Substitutions in a minibinder against a Chloroflexota cupin

The surface covered by the binder ran from the target's largely hydrophobic C-terminal tail across neighboring loops to a helical segment bearing charged side chains. The target was an (S)-ureidoglycine aminohydrolase cupin domain-containing protein from Chloroflexota, and the 80-residue minibinder met it with its second and third helices. All structures and outcomes here were computed, with binding judged from predicted interfaces and never measured.

Target sequence: MSNQDGLIRSIDPHSAVLDSWPITERDILQGTPAASGKVLWQSDNQCLLNGVWSCTPGSFEFDFTWDETIYFINGRVEISDESGHSQIYNGGDYIHITKGTKTVWKVKQKILKVFYIRSDDPVVF

Starting binder: DLRRLIELLYRMAREVRRLIASGSPEAPPKAQEFHRDLRYLERKYEDDPEARRAFEELFEIFREIAEELPEAKRRRHHHQ

Computed backbone of the complex, before any changes:
């Protein structure tokens, strides 16, 4: 059993077994991106959580209804938004995506990231 | 036309509940889709008082769905 029941929780993002977190077909723009992830911790009201996420190459839309801070461990993705911002991110990049941002993700090399989400609503996976 | 969009949200919620009942792995992504559409429409029509009541009910339904999904249940019951 993991140490998820204690006051200090941990996960090794490189060796963790990730669960399938399918991207909704409606959101897919190109290819067959397959996402997976694992929650390290989630608050009792389900509005705060952190974890690990991975995604294979492909393109999809994602409308952020929450704030999300991301550290990319490895991979390569282009993320663009409605304001005209578009940038390529790689391993080592640390970003924040603010609630209300509508994005397009173009995953060019398989992504591995850790994330922290703050939401006004329960987050489901 | 807003009435039709609200009816669509109720249909999405029922579909999510059916997926949960059948143990389908599609329940979480469908629930995510429902939530995003609900928030989008709530923001777009935030000044409509009758729509506000429907959105409040739909958010309560979403909170119930969030508690019913397998991952939430597993967290509450996994002691062994």
């Amino acid at each position: 059993m993991s140490n998820q029941d204690g006051l200090i929780r941990s996960i090794d993002p490189h060796s963790a077994v990730l669960d399938s977190w399918p991207i909704t077909e409606r959101d897919i723009l190109q290819g067959t991106p397959a996402a997976s992830g694992k929650v390290l911790w989630q608050s009792d009201n389900q509005c705060l959580l952190n974890g690990v996420w991975s995604c294979t190459p492909g393109s999809f839309e994602f409308d952020f209804t929450w704030d999300e801070t991301i550290y990319f461990i490895n991979g390569r993705v282009e993320i663009s938004d409605e304001s005209g911002h578009s940038q390529i991110y790689n391993g080592g990049d640390y970003i924040h995506i603010t609630k209300g941002t509508k994005t397009v993700w173009k995953v060019k090399q398989k992504i591995l990231k850790v994330f922290y989400i703050r939401s006004d609503d329960p987050v489901v996976f | 036309d807003l009435r039709r969009l609200i009816e669509l949200l109720y249909r999405m919620a029922r579909e999510v509940r059916r997926l949960i009942a059948s143990g389908s792995p599609e329940a979480p992504p469908k629930a995510q889709e429902f939530h995003r559409d609900l928030r989008y429409l709530e923001r777009k029509y935030e000044d409509d008082p009758e729509a506000r009541r429907a959105f409040e009910e739909l958010f309560e339904i979403f909170r119930e769905i969030a508690e019913e999904l397998p991952e939430a249940k597993r967290r509450r019951h996994h002691h062994q």

Each design was built on the best design so far and compared with it. Residues below belong to the binder unless identified as the target's.

The first design combined H35L and A66I. His35, on helix 2, had hydrogen-bonded to the target's Asp121, while Ala66, on helix 3, lay against the target's Pro122 and made a backbone hydrogen bond to its Gln46. The pair came out far behind in the prediction, with no reliable binding pose. Leucine cannot hydrogen-bond through its side chain and isoleucine needs more room than alanine, so either could have contributed.

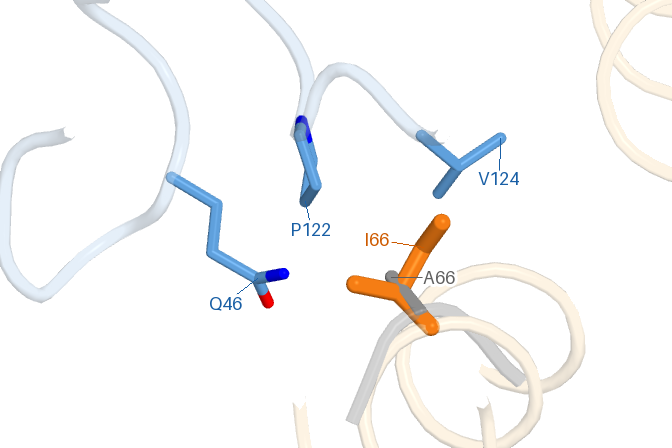
A66I laid onto the earlier pose near the target's Gln46, Pro122 and Val124, with the old side chain gray, the new one orange and target residues blue. Only one of the repeated predictions is pictured each time, with dashes for its possible hydrogen bonds; the text goes by what most predictions agree on, which may be fewer bonds.

P28T replaced a helix 2 proline that rested on the target's terminal Phe125. The calculation strongly disfavored it. No dependable pose emerged, leaving no contacts to explain the loss.

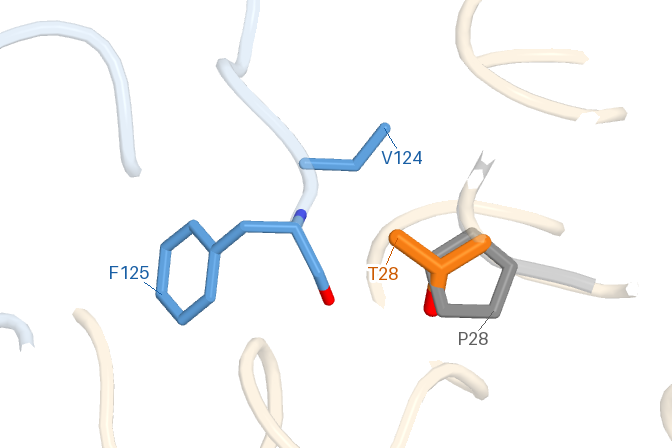
P28T laid onto the earlier pose beside the target's Val124 and Phe125.

A31K and Q32E came next. Ala31 had only grazed the target's Val124, whereas Gln32 packed against that valine and hydrogen-bonded to its backbone. This design fell far behind in the prediction and could not be placed with confidence. Glutamate lacks glutamine's hydrogen-bond donor, and lysine brings bulk and charge toward a hydrophobic tail, but the two effects were not separated.

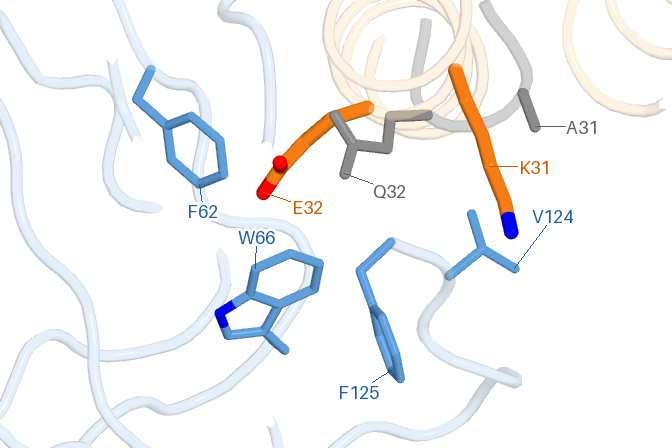
Q32E and A31K laid onto the earlier pose near the target's Phe62, Trp66, Val124 and Phe125.

P70L changed a helix 3 proline that had no consistent contact with the target. It came out ahead in the prediction and was carried forward. Leu70 packed against the target's Gln46, and Glu33 and Glu67 gained hydrogen bonds to the target's Thr24 and Gln46, respectively. Phe62 lost the target's Val124, Arg75 lost its Gln42, and Glu71 no longer sat near its like-charged Asp19. Leucine probably helped by adding contact surface and restoring the backbone amide hydrogen that a helix normally uses.

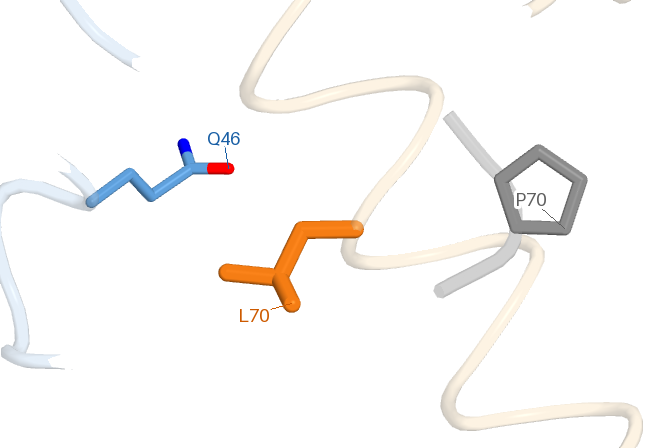
P70L beside the target's Gln46, with the old binder laid onto the new pose.

F59L and F62Y altered helix 3 together. Phe59 had brushed the target's Asp121, and Phe62 lay on its Pro122. The calculation favored the pair, which became the best design so far. Leu59 remained marginal, while Tyr62 kept the packing and added a hydrogen bond to the backbone of the target's Pro122. A hydroxyl added to an already seated ring was a plausible source of the gain, though neither substitution was tested alone.

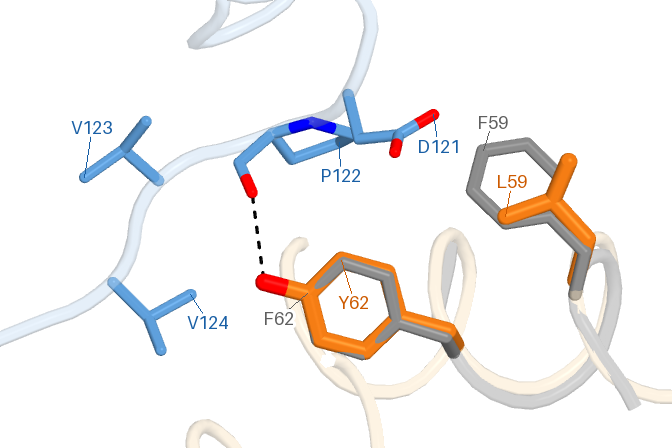
F62Y and F59L near the target's Asp121, Pro122, Val123 and Val124.

The next design combined L2A, P28T and H35Y. Leu2 was away from the interface, Pro28 touched the target's Phe125, and His35 packed against its Thr65 and Asp121, hydrogen-bonding to the latter. The prediction was about level, and the set was not kept. Thr28 touched the target's Val124 and Phe125, while Tyr35 preserved the hydrogen bond. Arg63 gained a salt bridge to the target's Asp121, but Arg39 approached its like-charged Lys99. The tolerance of P28T here suggested that its effect depended on the surrounding sequence.

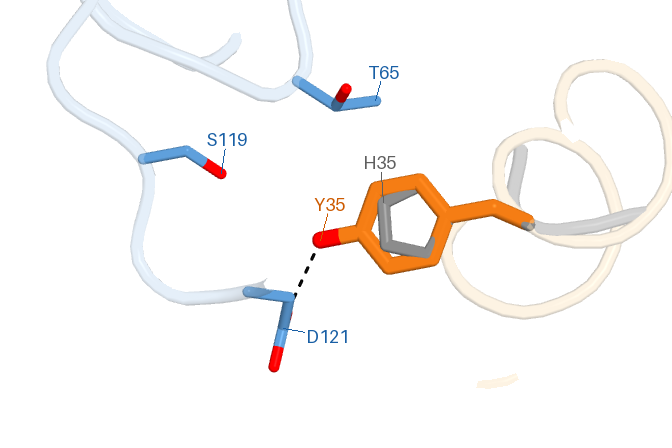
H35Y near the target's Thr65, Ser119 and Asp121.

A66I was then tried alone, replacing the alanine against the target's Pro122. It came out behind in the prediction. Ile66 reached both Pro122 and Val124 of the target, and helix 2 picked up some packing, but Tyr62 and Arg63 no longer packed on the target's Pro122 and Glu67 lost its hydrogen bond. The branched side chain probably acted as a wedge, enlarging its own contact at its neighbors' expense.

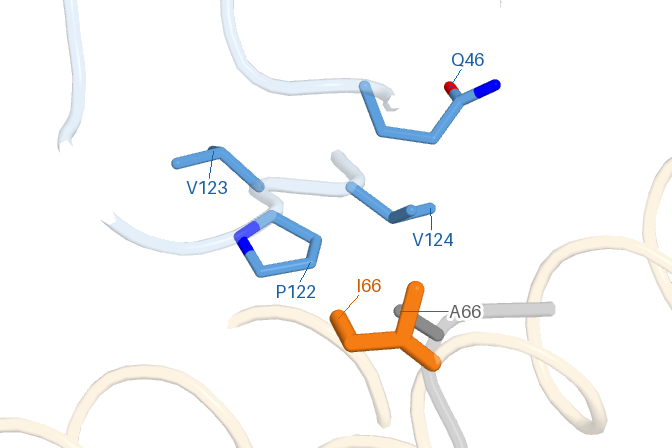
A66I among the target's Gln46, Pro122, Val123 and Val124.

E33D, R36L and L59V shortened their side chains together. Glu33 had packed on the target's Thr24 and formed a salt bridge with its Arg26. Arg36, also close to that arginine, paired with the target's Asp27 and lay across its Asp63 and Thr65, while Leu59 skimmed its Asp121. The combination was heavily disfavored by the calculation. All the new residues made only glancing contact, and although Arg63 gained a salt bridge to the target's Asp121, those at positions 33 and 36 vanished. Lost reach and charge probably mattered, but no single substitution could be blamed.

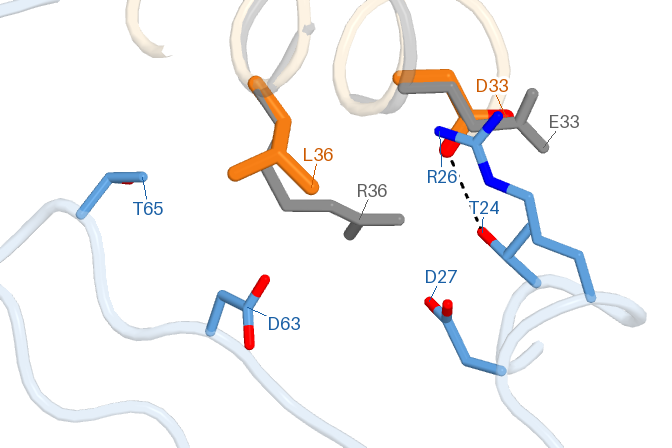
R36L and E33D near the target's Thr24, Arg26, Asp27, Asp63 and Thr65.

P29L, H35Y and Y40E all fell on helix 2. Pro29 had lightly touched the target's Pro22 and Thr24, His35 met its Thr65 and Asp121, and Tyr40 had no regular partner. This design came out ahead in the prediction and became the best design so far. Leu29 packed against the residues proline had only brushed, Tyr35 retained histidine's contacts, and Glu40 formed a salt bridge with the target's Lys102. Arg63 also paired with the target's Asp121. In exchange, Glu33 lost the target's Arg26, Glu67 lost its hydrogen bond, and Arg39 and Arg43 neared target lysines. Fuller packing and new charge pairs may have outweighed these costs, with individual contributions unresolved.

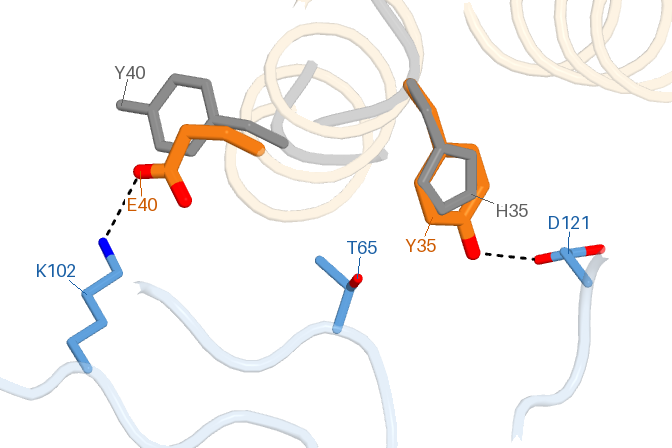
H35Y and Y40E near the target's Thr65, Lys102 and Asp121.

E33V was paired with R63K. Glu33 had packed on and hydrogen-bonded to the target's Thr24, and Arg63 contacted its Asp121 and Pro122. The calculation showed no clear preference, so neither was kept. Val33 still packed on the threonine, while Lys63 scarcely reached the tail, suggesting that the lost polar contacts contributed little.

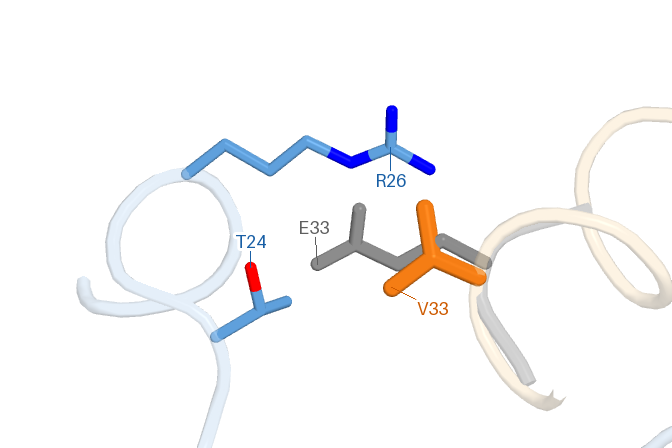
E33V beside the target's Thr24 and Arg26.

E33V returned with K44R, changing the glutamate on the target's Thr24 and a lysine outside the interface. The prediction hardly moved. Val33 again packed on the threonine and Arg44 found no partner, so packing seemed sufficient at position 33 in this background.

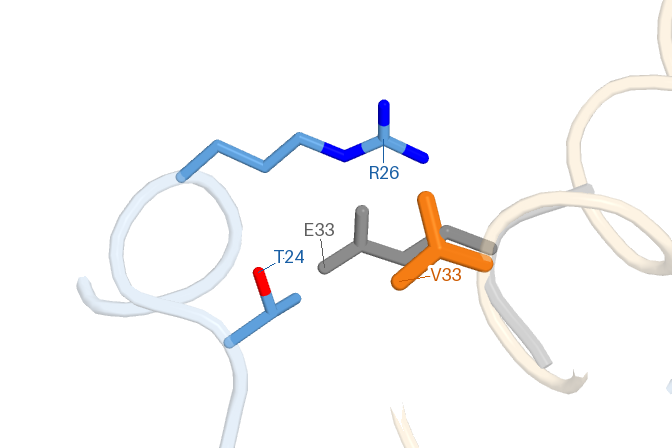
E33V near the target's Thr24 and Arg26.

L8M, R39Q and R63K followed. Leu8 made no lasting target contact, while both arginines formed salt bridges with the target's Asp121, Arg39 also lying near its Lys99. The design came out roughly even. Gln39 packed on the target's Thr65 and Lys63 on its Pro122. Both salt bridges disappeared, perhaps offset by the new packing and relief of repulsion.

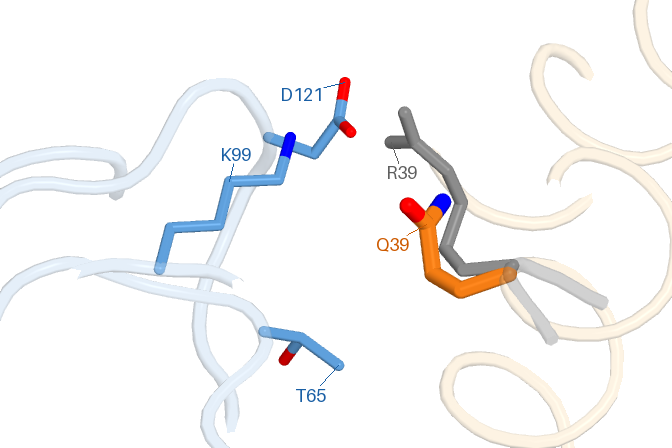
R39Q near the target's Thr65, Lys99 and Asp121.

L5M accompanied R63K, changing a helix 1 leucine away from the target and the arginine on its Asp121 and Pro122. Neither design was favored over the other. Met5 stayed out of contact, and Lys63 kept the proline packing without the salt bridge, which again appeared dispensable.

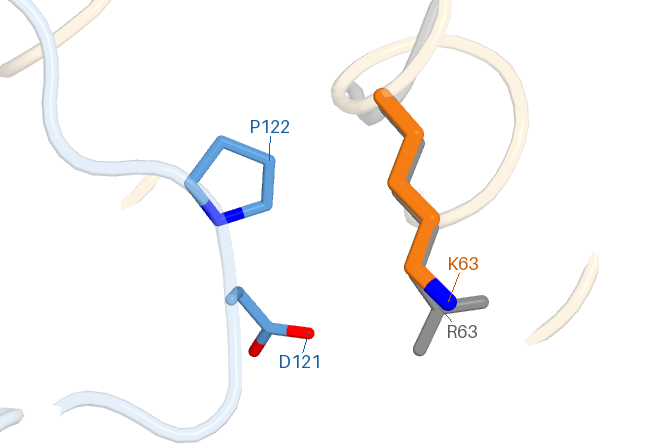
R63K beside the target's Asp121 and Pro122.

E42K reversed the charge of a helix 2 residue with no steady target partner. The prediction was essentially unchanged. Lys42 found no partner either, which probably explained the indifference.

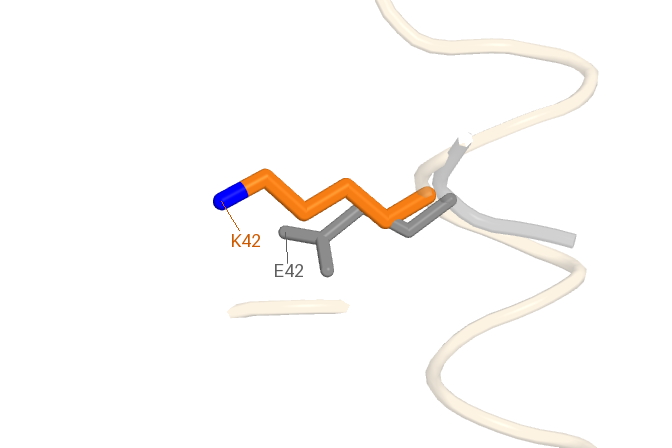
E42K, with no target residue close enough to be drawn.

A66P and K73S both altered helix 3. Ala66 had touched the target's Pro122 and made a backbone hydrogen bond to its Gln46, while Lys73 hydrogen-bonded to the backbone of its Phe125. The calculation put this design far behind, with no trustworthy pose. Proline could have distorted the helix, and serine may have been too short to reach the tail.

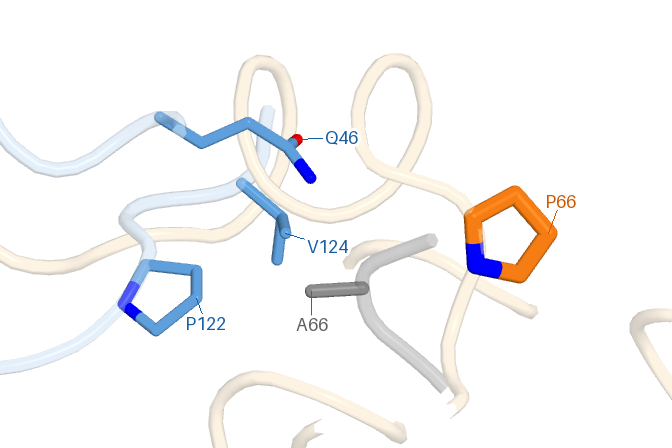
A66P laid onto the earlier pose near the target's Gln46, Pro122 and Val124.

Q32W and L59K replaced the glutamine bonded to the target's Val124 backbone and the leucine skimming its Asp121. They were strongly disfavored by the calculation. Trp32 packed against the target's Phe62 and Trp66 but gave up the hydrogen bond, and Lys59 made no stable contact. Leu29 lost the target's Thr24, and Tyr35 its Thr65. The large ring may have displaced helix 2, although the lysine could also have contributed.

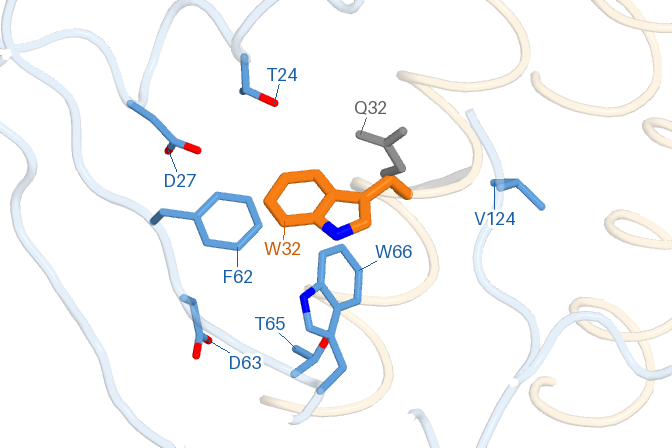
Q32W among the target's Thr24, Asp27, Phe62, Asp63, Thr65, Trp66 and Val124.

R63K was tested alone, replacing the arginine against the target's Asp121 and Pro122. It came out level in the prediction and was not kept. Lys63 retained only the proline contact, supporting the inference that this salt bridge added little.

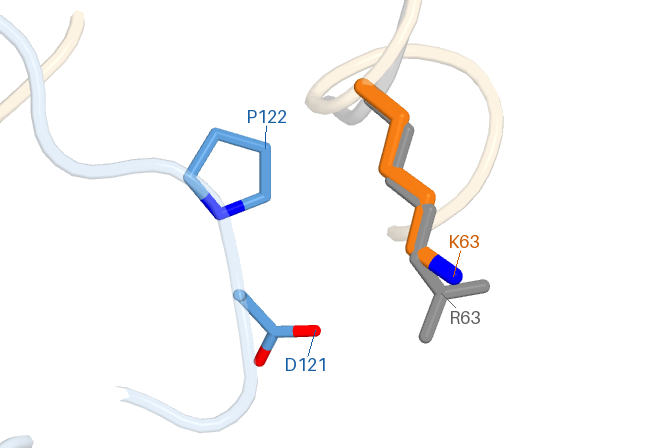
R63K near the target's Asp121 and Pro122.

The best design overall carried P29L, H35Y, Y40E, F59L, F62Y and P70L. It came out far ahead of the starting binder in the prediction, with a confidently modelled interface.

Final binder: DLRRLIELLYRMAREVRRLIASGSPEAPLKAQEFYRDLRELERKYEDDPEARRAFEELLEIYREIAEELLEAKRRRHHHQ

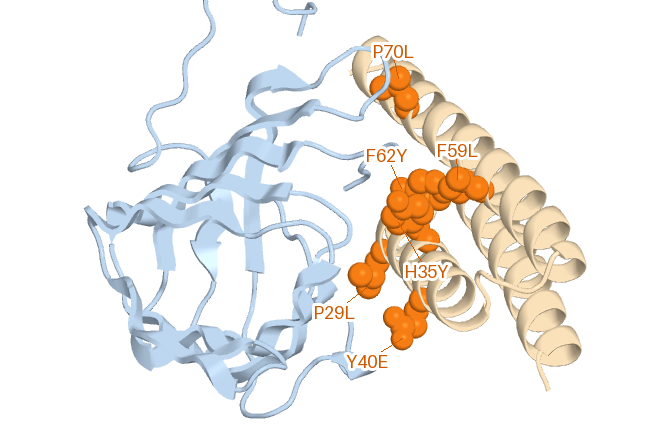
The final complex, with the target pale blue, the binder pale orange and side chains that differ from the start as orange spheres.

The predictions favored a binder that held the target's tail, from Asp121 to Phe125, through close packing and hydrogen bonds. Gln32, Tyr62 and Lys73 bonded to the tail's backbone, Tyr35 bonded to the target's Asp121, and Pro28, a small Ala66 and Leu69 supplied packing. Around this core, the preferred design placed leucines at 29 and 70 against the target's Pro22, Thr24 and Gln46, and matched the target's Asp27, Arg26 and Lys102 with Arg36, Asp37 and Glu40. Positions 33, 39 and 63 tolerated some change. The calculations argued against branched bulk at 66 and, less certainly because other substitutions came along, against proline at 66, replacing Gln32, removing the hydrogen-bonding group at 35, or shortening Arg36 or Lys73.